# An antibody Fv against a Holdemania response regulator

The target is a response regulator from Holdemania, or possibly one domain of it.

Target sequence: MMIRVSLIEDSLPEIQRMEEILNRIQHDEKLNLQITVFQDGESFSSIPPHSFDLALLDIQMDKMDETQAAAKIRKQDEDLIIIFISNLAQYPLCNTK

Starting Fv: VH: QVQLVQSGAEVKKPGSSVKVSCKASGYTFTDHSIHWVRQAPGQGLEWMGWIYPSSGSRQYNEKFKGRVTITADKSTSTAYMELSSLRSEDTAVYYCARINEYDNYWGQGTTVTVSS VL: DIQMTQSPSSLSASVGDRVTITCKASQNVKKYVAWYQQKPGKAPKSLISSASNLQSGVPSRFSGSGSGTDFTLTISSLQPEDFATYFCQQLDIFPLTFGQGTKVEIK

Here is the predicted structure of the unmutated complex.
């Protein structure tokens, strides 16, 4: 089963950490994930609704209120699951080696 | 040991396209992003874009977005950068690099000369 | 775009001198700054990652410090092979950007 994941994040190190975590989850849970990265909620919201199953938003984004971005995205796609992510830097996985 | 080996120098006419390859070895190609950076003669370094081969995620510097295409072939551990509608100002050395917060490795560079 | 401004743009120094190069980001980039050495006709060589982490094979006379907006590369005792151009780079926010470079020349 393919799960279409959008990742809204503008920081390269945070994107790399999340890609590593998602790749591990894909392997451990035997999931097929398709990941697309957007730098902000505005660029994500310009994509046709129902293009994704899951959206991951970084609450540490300084440029845009994540609540405003989530509200805009929700208005366009009520089936989308939205997860807010915080403190990824506190959990450097052993696989960040 | 990490190695990034790039294709050879190219001489191109204005208006044409160039595609530079970057073959990676010494690590798992799909685990790390590949970036493209260019350096015009006597100038500083300019980031063009990146790709994460595992997911196909990519971003381009807006300066080049309409002209640059970055791809990766997982089966050959090779990244590509194609720059279209070449101008004389695109004459530069083009580098691929594995850039992250822990370490950075650079290819040897590919000289692209655009002249009529 | 985040501007990275290096100081000085060039300097002359003697073997054995302590050399300090600074890099200022136009906004907070946390610790995500790398330093590179580049010699004519060669690709950049990585010296420092995450502001202060010395790269494998790089002599201990190189060190980095800073966070936020102000970053420093120090060469504690300049050697003949250290005459080169040095660049900082922020790798926090796209587009990734480089400083304009600092040329270190023999006096």
């Amino acid at each position: 089963m393919m799960i279409r994941v959008s990742l809204i994040e503008d920081s390269l190190p945070e994107i790399q950490r999340m890609e590593e975590i998602l790749n591990r989850i894909q392997h451990d849970e035997k999931l097929n994930l398709q990941i697309t990265v957007f730098q902000d909620g505005e660029s994500f919201s310009s994509i046709p609704p129902h293009s994704f199953d899951l959206a991951l938003l970084d609450i540490q984004m300084d440029k845009m209120d994540e609540t405003q971005a989530a509200a805009k995205i929700r208005k366009q796609d009520e089936d989308l699951i939205i997860i807010f992510i915080s403190n990824l830097a506190q959990y450097p996985l052993c696989n960040t080696k | 040991q990490v190695q990034l080996v790039q294709s050879g120098a190219e001489v191109k006419k204005p208006g044409s396209s160039v595609k530079v390859s970057c073959k990676a070895s010494g690590y798992t190609f799909t685990d790390h992003s590949i970036h493209w950076v260019r350096q015009a003669p006597g100038q500083g370094l300019e980031w063009m874009g990146w790709i994460y081969p595992s997911s196909g995620s990519r971003q381009y510097n807006e300066k080049f977005k309409g002209r640059v295409t970055i791809t990766a072939d997982k089966s050959t551990s090779t990244a590509y950068m194609e720059l279209s509608s070449l101008r004389s100002e695109d004459t530069a050395v083009y580098y691929c690099a594995r850039i992250n917060e822990y370490d950075n490795y650079w290819g040897q560079g590919t000289t692209v000369t655009v002249s009529s | 775009d985040i501007q990275m401004t290096q100081s000085p743009s060039s300097l002359s120094a003697s073997v054995g001198d302590r050399v300090t190069i600074t890099c200022k980001a136009s906004q907070n980039v946390k610790k995500y700054v790398a330093w590179y050495q580049q010699k004519p006709g060669k690709a950049p060589k990585s010296l420092i990652s995450s502001a202060s982490n010395l790269q494998s094979g790089v002599p201990s006379r190189f060190s980095g410090s800073g966070s936020g907006t102000d970053f420093t590369l120090t060469i504690s005792s300049l050697q003949p092979e250290d005459f080169a151009t040095y660049f900082c780079q922020q790798l926090d926010i796209f587009p990734l950007t480089f400083g304009q470079g600092t040329k270190v020349e023999i006096k």

Numbering is sequential along each chain. All structures and binding effects described here are predicted, and none is measured.

The site centres on a target helix presenting nonpolar L12, P13 and I15, then polar Q16, R17 and E19. Beside it lie the target's loop residues D10 and S11, and a strand carrying I35 and V37 that leads to Q39. At the start, the light chain covers the beginning of the helix, while the heavy chain reaches along it and onto the strand. Each design modifies the incumbent, the best design so far.

## 1. Heavy-chain Q59N, light-chain F94P

After these swaps, the binder is predicted to show roughly the same affinity as the incumbent. In CDR-H2, Q59 hydrogen-bonds to the backbone of target V37, whereas the shorter asparagine bonds to target Q39. In CDR-L3, proline gives up the phenyl ring's packing against target L12, I15 and Q39. Heavy-chain W50 gains contact with target L12, perhaps compensating. The starting Fv remains the incumbent.

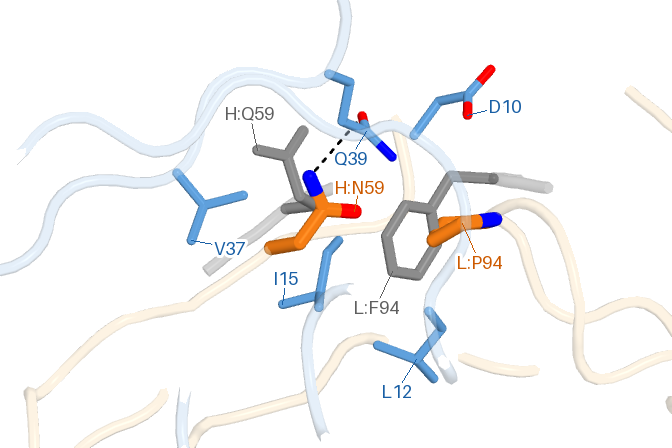
Light-chain F94P and heavy-chain Q59N, with old side chains gray, new ones orange, and target D10, L12, I15, V37 and Q39 blue. Each close-up shows one of several predicted models, with close polar atoms joined by dashes; some don't hold up in repeat predictions, and the text doesn't count them.

## 2. Heavy-chain Y52G and Y102M, light-chain L91Y

Under these swaps, the interface is expected to become far weaker. Glycine removes the CDR-H2 ring that rests against target E19. The other two replaced residues only graze the helix, though tyrosine may be too bulky at light-chain 91 in CDR-L3. No reliable pose emerges to separate these possibilities.

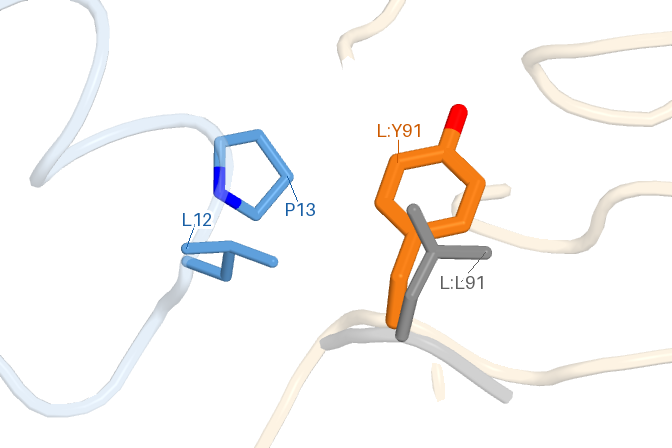
Light-chain L91Y beside target L12 and P13.

## 3. Heavy-chain E101R, light-chain F94H

The binder with these swaps is predicted to underperform the incumbent by a wide margin. E101 in CDR-H3 forms a salt bridge with target R17, so arginine would bring like charges together. Histidine also makes the light-chain contact with target L12 and I15 more polar. Either could matter, but the complex cannot be modelled confidently.

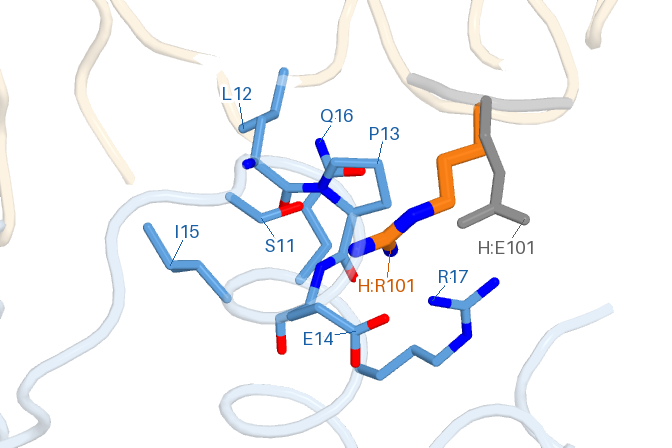
Heavy-chain E101R, laid onto the earlier pose, near target P13, Q16 and R17.

## 4. Heavy-chain S33T and S54G, light-chain L91I

After these swaps, the binder shows a predicted gain in affinity. Threonine in CDR-H1 keeps serine's hydrogen bond to target Q16 and, with its extra methyl group, also packs against that residue. Glycine drops a marginal contact with target N23, and isoleucine, like leucine, only brushes target L12 and P13. Light-chain F94 gains a backbone hydrogen bond with target D10. No swap can be credited alone, and all three carry forward.

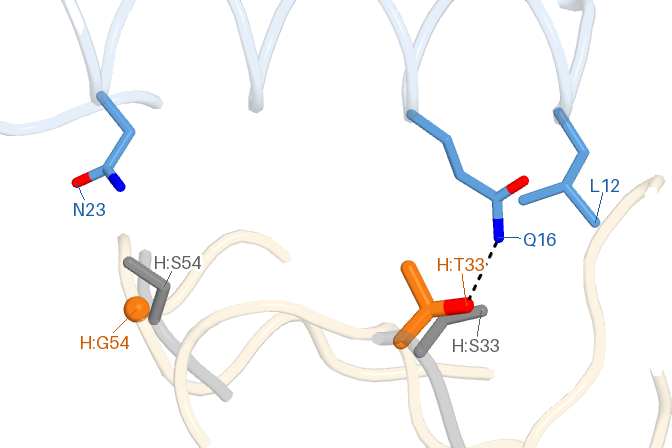
Heavy-chain S33T and S54G with target L12, Q16 and N23.

## 5. Heavy-chain T33Q and Y52V, light-chain D92N

Under these swaps, the modelled interface becomes weaker. The longer glutamine loses the hydrogen bond to target Q16, and valine scarcely reaches target E19. Several heavy-chain contacts along the target strand also disappear. Asparagine preserves aspartate's hydrogen bonds to target S11 and L12, which suggests that the cost lies in the heavy chain.

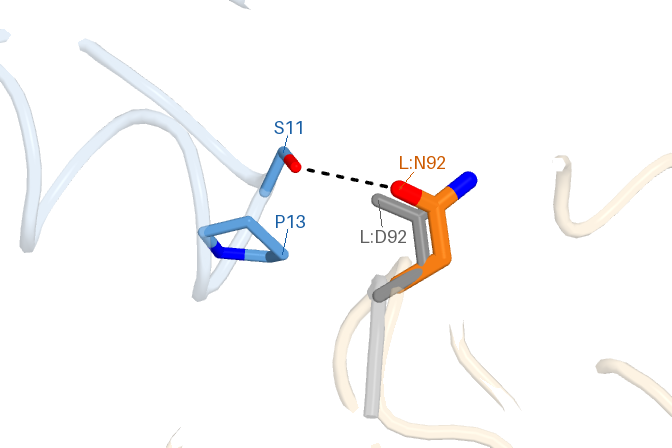
Light-chain D92N beside target S11 and P13.

## 6. Heavy-chain W50F, Y52P and E101V

This design is predicted to bind less well than the incumbent. The smaller residues at 50 and 52 keep only glancing contact with target I15 and E19. Heavy-chain T33 loses its hydrogen bond to target Q16, and heavy-chain S55 and S57 lose theirs to target E19. Valine replaces a glutamate that is only loosely engaged in this incumbent, packing against target P13 and bonding through its backbone to target Q16. These gains, and new contacts with the strand, apparently fall short.

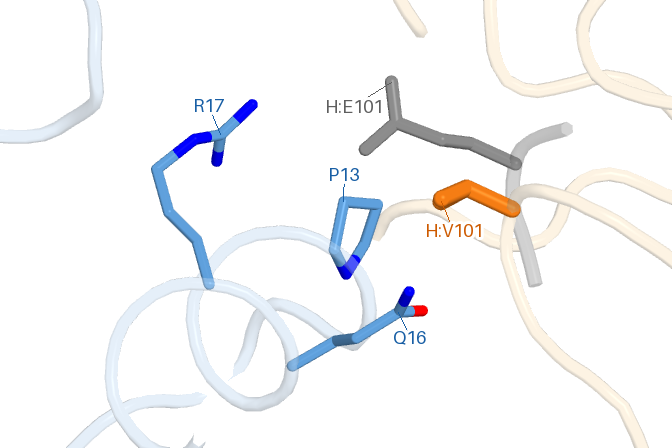
Heavy-chain E101V with target P13, Q16 and R17.

## 7. Heavy-chain H35F and I99G

After these swaps, the binder shows a large loss in computed affinity. H35 in CDR-H1 lies against target L12, and the backbone of I99 in CDR-H3 hydrogen-bonds to target Q16. Phenylalanine may crowd the first contact, while flexible glycine may loosen the loop presenting the second. There is no dependable pose to confirm either.

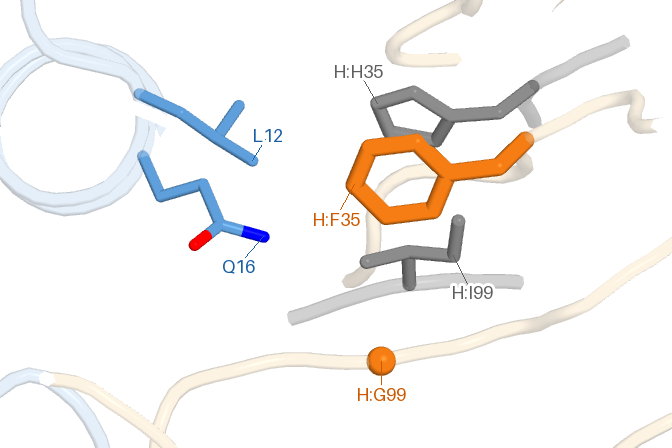
Heavy-chain I99G and H35F with target L12 and Q16.

## 8. Heavy-chain E101I, light-chain I91Y and F94R

Under these swaps, the interface is predicted to become much weaker. Arginine puts a long, charged side chain where F94 meets target D10, L12, I15 and Q39. E101 and I91 touch the helix only lightly, but light contact need not mean spare room for a branch or ring. The pose is uncertain, leaving the cause open.

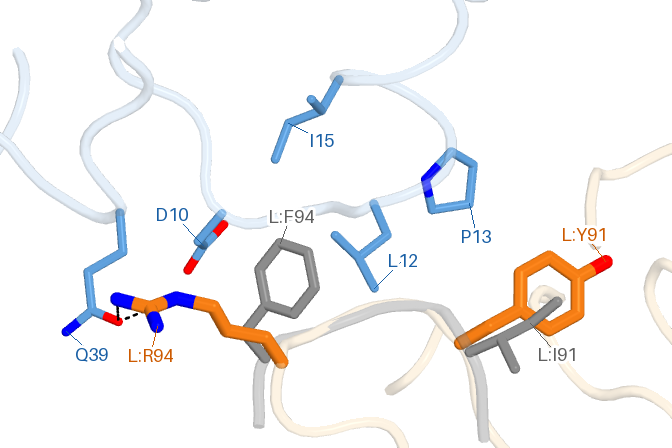
Light-chain F94R and I91Y with target D10, L12, P13, I15 and Q39.

## 9. Heavy-chain S55N, light-chain Y32L

The binder with these swaps is predicted to outbind the incumbent. Asparagine in CDR-H2 retains serine's hydrogen bond to target E19 and its packing against target I35. Leucine in CDR-L1 covers target P13 as tyrosine does, so this nonpolar contact seems to need no aromatic ring. Heavy-chain Y52 gains a hydrogen bond to target N23, hinting at an indirect benefit. Both swaps carry forward.

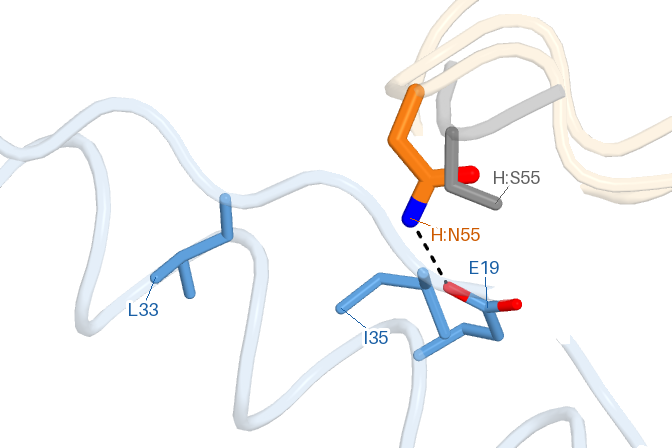
Heavy-chain S55N with target E19, L33 and I35.

## 10. Heavy-chain T33S, light-chain I91F

After these swaps, the binder is expected to lose much of its affinity. Serine keeps the hydrogen bond to target Q16. Phenylalanine makes fuller contact with target P13 than isoleucine does, while light-chain I93 loses its packing against target D10. These modest changes do not explain so large a loss, though the ring may strain CDR-L3.

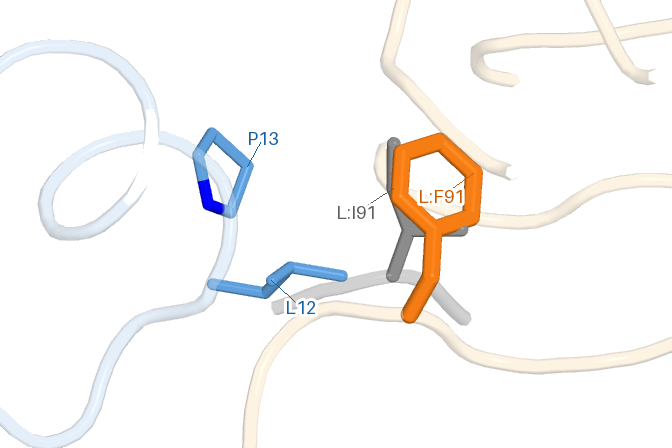
Light-chain I91F beside target L12 and P13.

## 11. Heavy-chain S57L, Q59T and I99D

Under these swaps, the computed interface becomes far weaker. Leucine lacks the hydroxyl with which S57 can bond to target E19, and threonine shortens the side chain touching target Q39. Aspartate introduces a charge, costly if buried, where I99 bonds to target Q16. Without a trustworthy pose, all remain candidate causes.

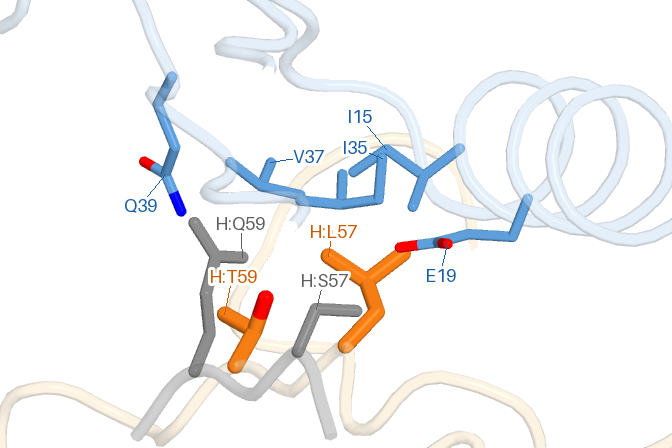
Heavy-chain S57L and Q59T, laid onto the earlier pose, with target I15, E19, I35, V37 and Q39.

## 12. Heavy-chain Y52F and N100D, light-chain L32P

This design falls far below the incumbent in predicted binding. Phenylalanine could still pack against target E19 but has no hydroxyl to offer target N23. Aspartate adds charge at a position skimming target Q16, and proline may distort the light-chain loop over target P13. The model settles on no convincing arrangement.

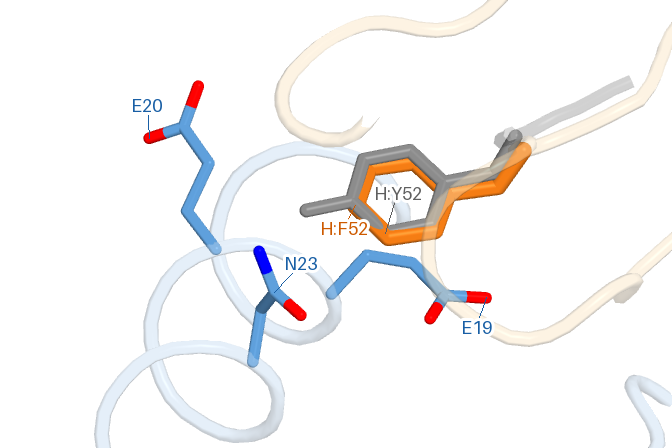
Heavy-chain Y52F with target E19, E20 and N23.

## 13. Heavy-chain G54K, light-chain L32I and F94I

After these swaps, predicted affinity is about level with the incumbent's. Lysine packs against target N23, but heavy-chain Y52 loses its hydrogen bond there. Light-chain I32 maintains contact with target P13. Light-chain I94 keeps target L12, gives up target I15, and adds backbone hydrogen bonds to target D10 and Q39. Gains and losses seem to cancel, and the swaps are not kept.

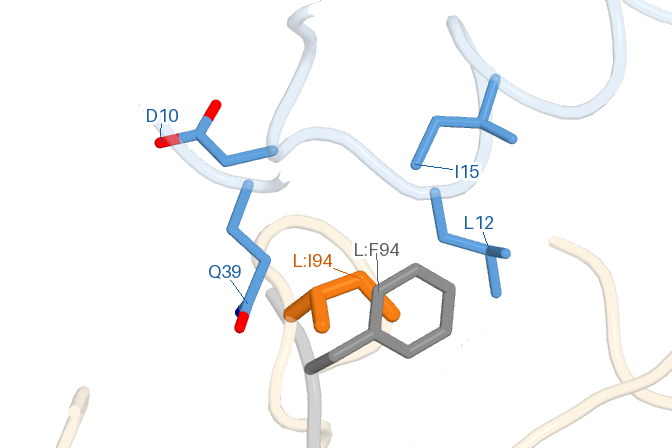
Light-chain F94I with target D10, L12, I15 and Q39.

## 14. Heavy-chain E101Y, light-chain L32I

Under these swaps, the interface is expected to weaken sharply. In this incumbent, E101 packs against target P13 and pairs with target R17, a salt bridge that tyrosine cannot form. No reliable pose is found, but the conservative L32I is tolerated in design 13, making E101Y the likelier cause.

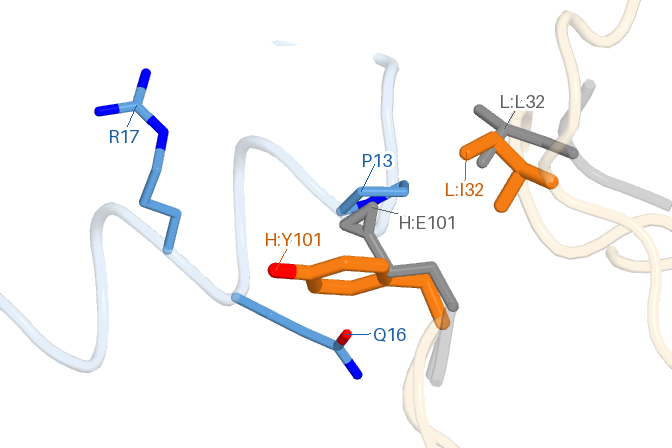
Heavy-chain E101Y and light-chain L32I with target P13, Q16 and R17.

## 15. Heavy-chain Y52S and I99P

The binder with these swaps is predicted to trail the incumbent badly. Serine is probably too short to span target E19 and N23 as tyrosine does. Proline constrains the backbone just where I99 hydrogen-bonds to target Q16. The binder cannot be placed with confidence, so both explanations are inferences.

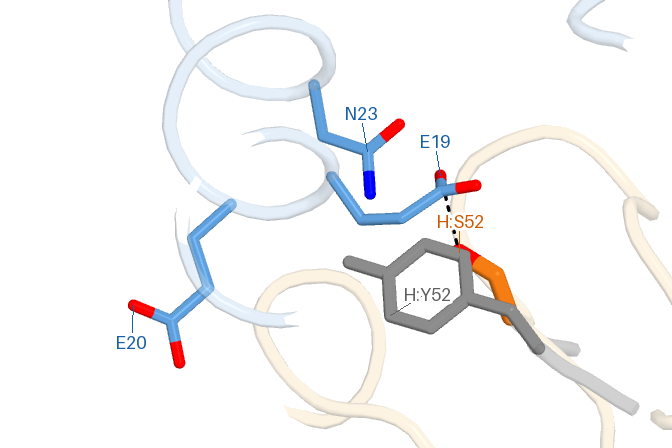
Heavy-chain Y52S with target E19, E20 and N23.

## 16. Heavy-chain N55S and D103N, light-chain F94E

After these swaps, the binder shows a computed gain in affinity. Glutamate trades packing against target L12 and I15 for a hydrogen bond to target Q39, while heavy-chain W50 now covers both nonpolar residues. The restored serine keeps the contacts with target E19 and I35. D103N removes a charge, with no stable target contact before or after.

Elsewhere, heavy-chain T30 gains a backbone hydrogen bond to target N23 and heavy-chain Y52 reaches target E20, though light-chain D92 loses its backbone bond to target S11. The benefit may come from this wider resettling. All three swaps carry forward.

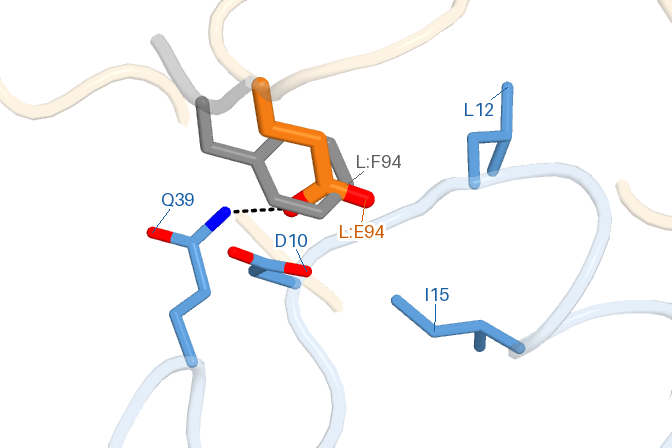
Light-chain F94E with target D10, L12, I15 and Q39.

## 17. Heavy-chain Y52H, S55T and E101R

Under these swaps, the predicted interface becomes far weaker. Histidine offers a smaller ring to target E19, E20 and N23, and threonine adds a branch near target I35. Arginine reverses the charge facing target R17, as in design 3. Repulsion is plausible, but the pose is unresolved and no swap is isolated.

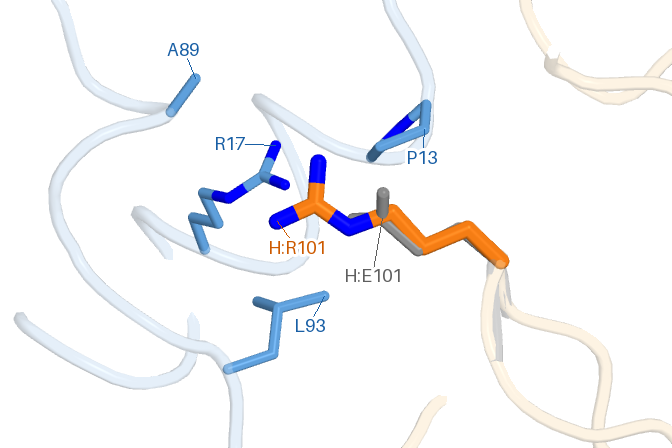
Heavy-chain E101R, laid onto the earlier pose, with target P13, R17, A89 and L93.

## What the target favors

Design 16 is the best overall, with far better predicted binding than the start and a moderately confident interface. It carries heavy-chain S33T, S54G and D103N, and light-chain Y32L, L91I and F94E.

Final Fv: VH: QVQLVQSGAEVKKPGSSVKVSCKASGYTFTDHTIHWVRQAPGQGLEWMGWIYPGSGSRQYNEKFKGRVTITADKSTSTAYMELSSLRSEDTAVYYCARINEYNNYWGQGTTVTVSS VL: DIQMTQSPSSLSASVGDRVTITCKASQNVKKLVAWYQQKPGKAPKSLISSASNLQSGVPSRFSGSGSGTDFTLTISSLQPEDFATYFCQQIDIEPLTFGQGTKVEIK

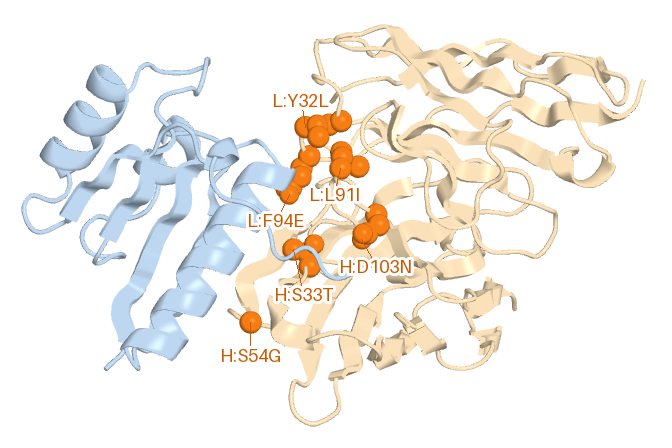
The final complex, with the target pale blue, the binder pale orange, and side chains that differ from the start as orange spheres.

The predictions favor close packing at the nonpolar beginning of the helix. Heavy-chain H35 and W50 and light-chain L96 meet target L12, with the tryptophan also covering target I15. Leucine at light-chain 32 suffices for target P13, and light-chain D92 hydrogen-bonds to target S11 and L12.

Farther along, they favor polar partners from the heavy chain: T33 and the I99 backbone for target Q16, acidic E101 for target R17, and small hydrogen-bond donors at 55 and 57 for target E19. Heavy-chain Y52 supplies both a ring for target E19 and E20 and a hydroxyl for target N23.

Light-chain 94 is more permissive, accepting proline, isoleucine or glutamate, although designs with histidine or arginine there fare poorly. The predictions disfavor aromatic residues at light-chain 91 and every tested replacement of heavy-chain Y52, I99 or E101. Because the swaps come in groups, these preferences rest on recurring patterns rather than isolated effects.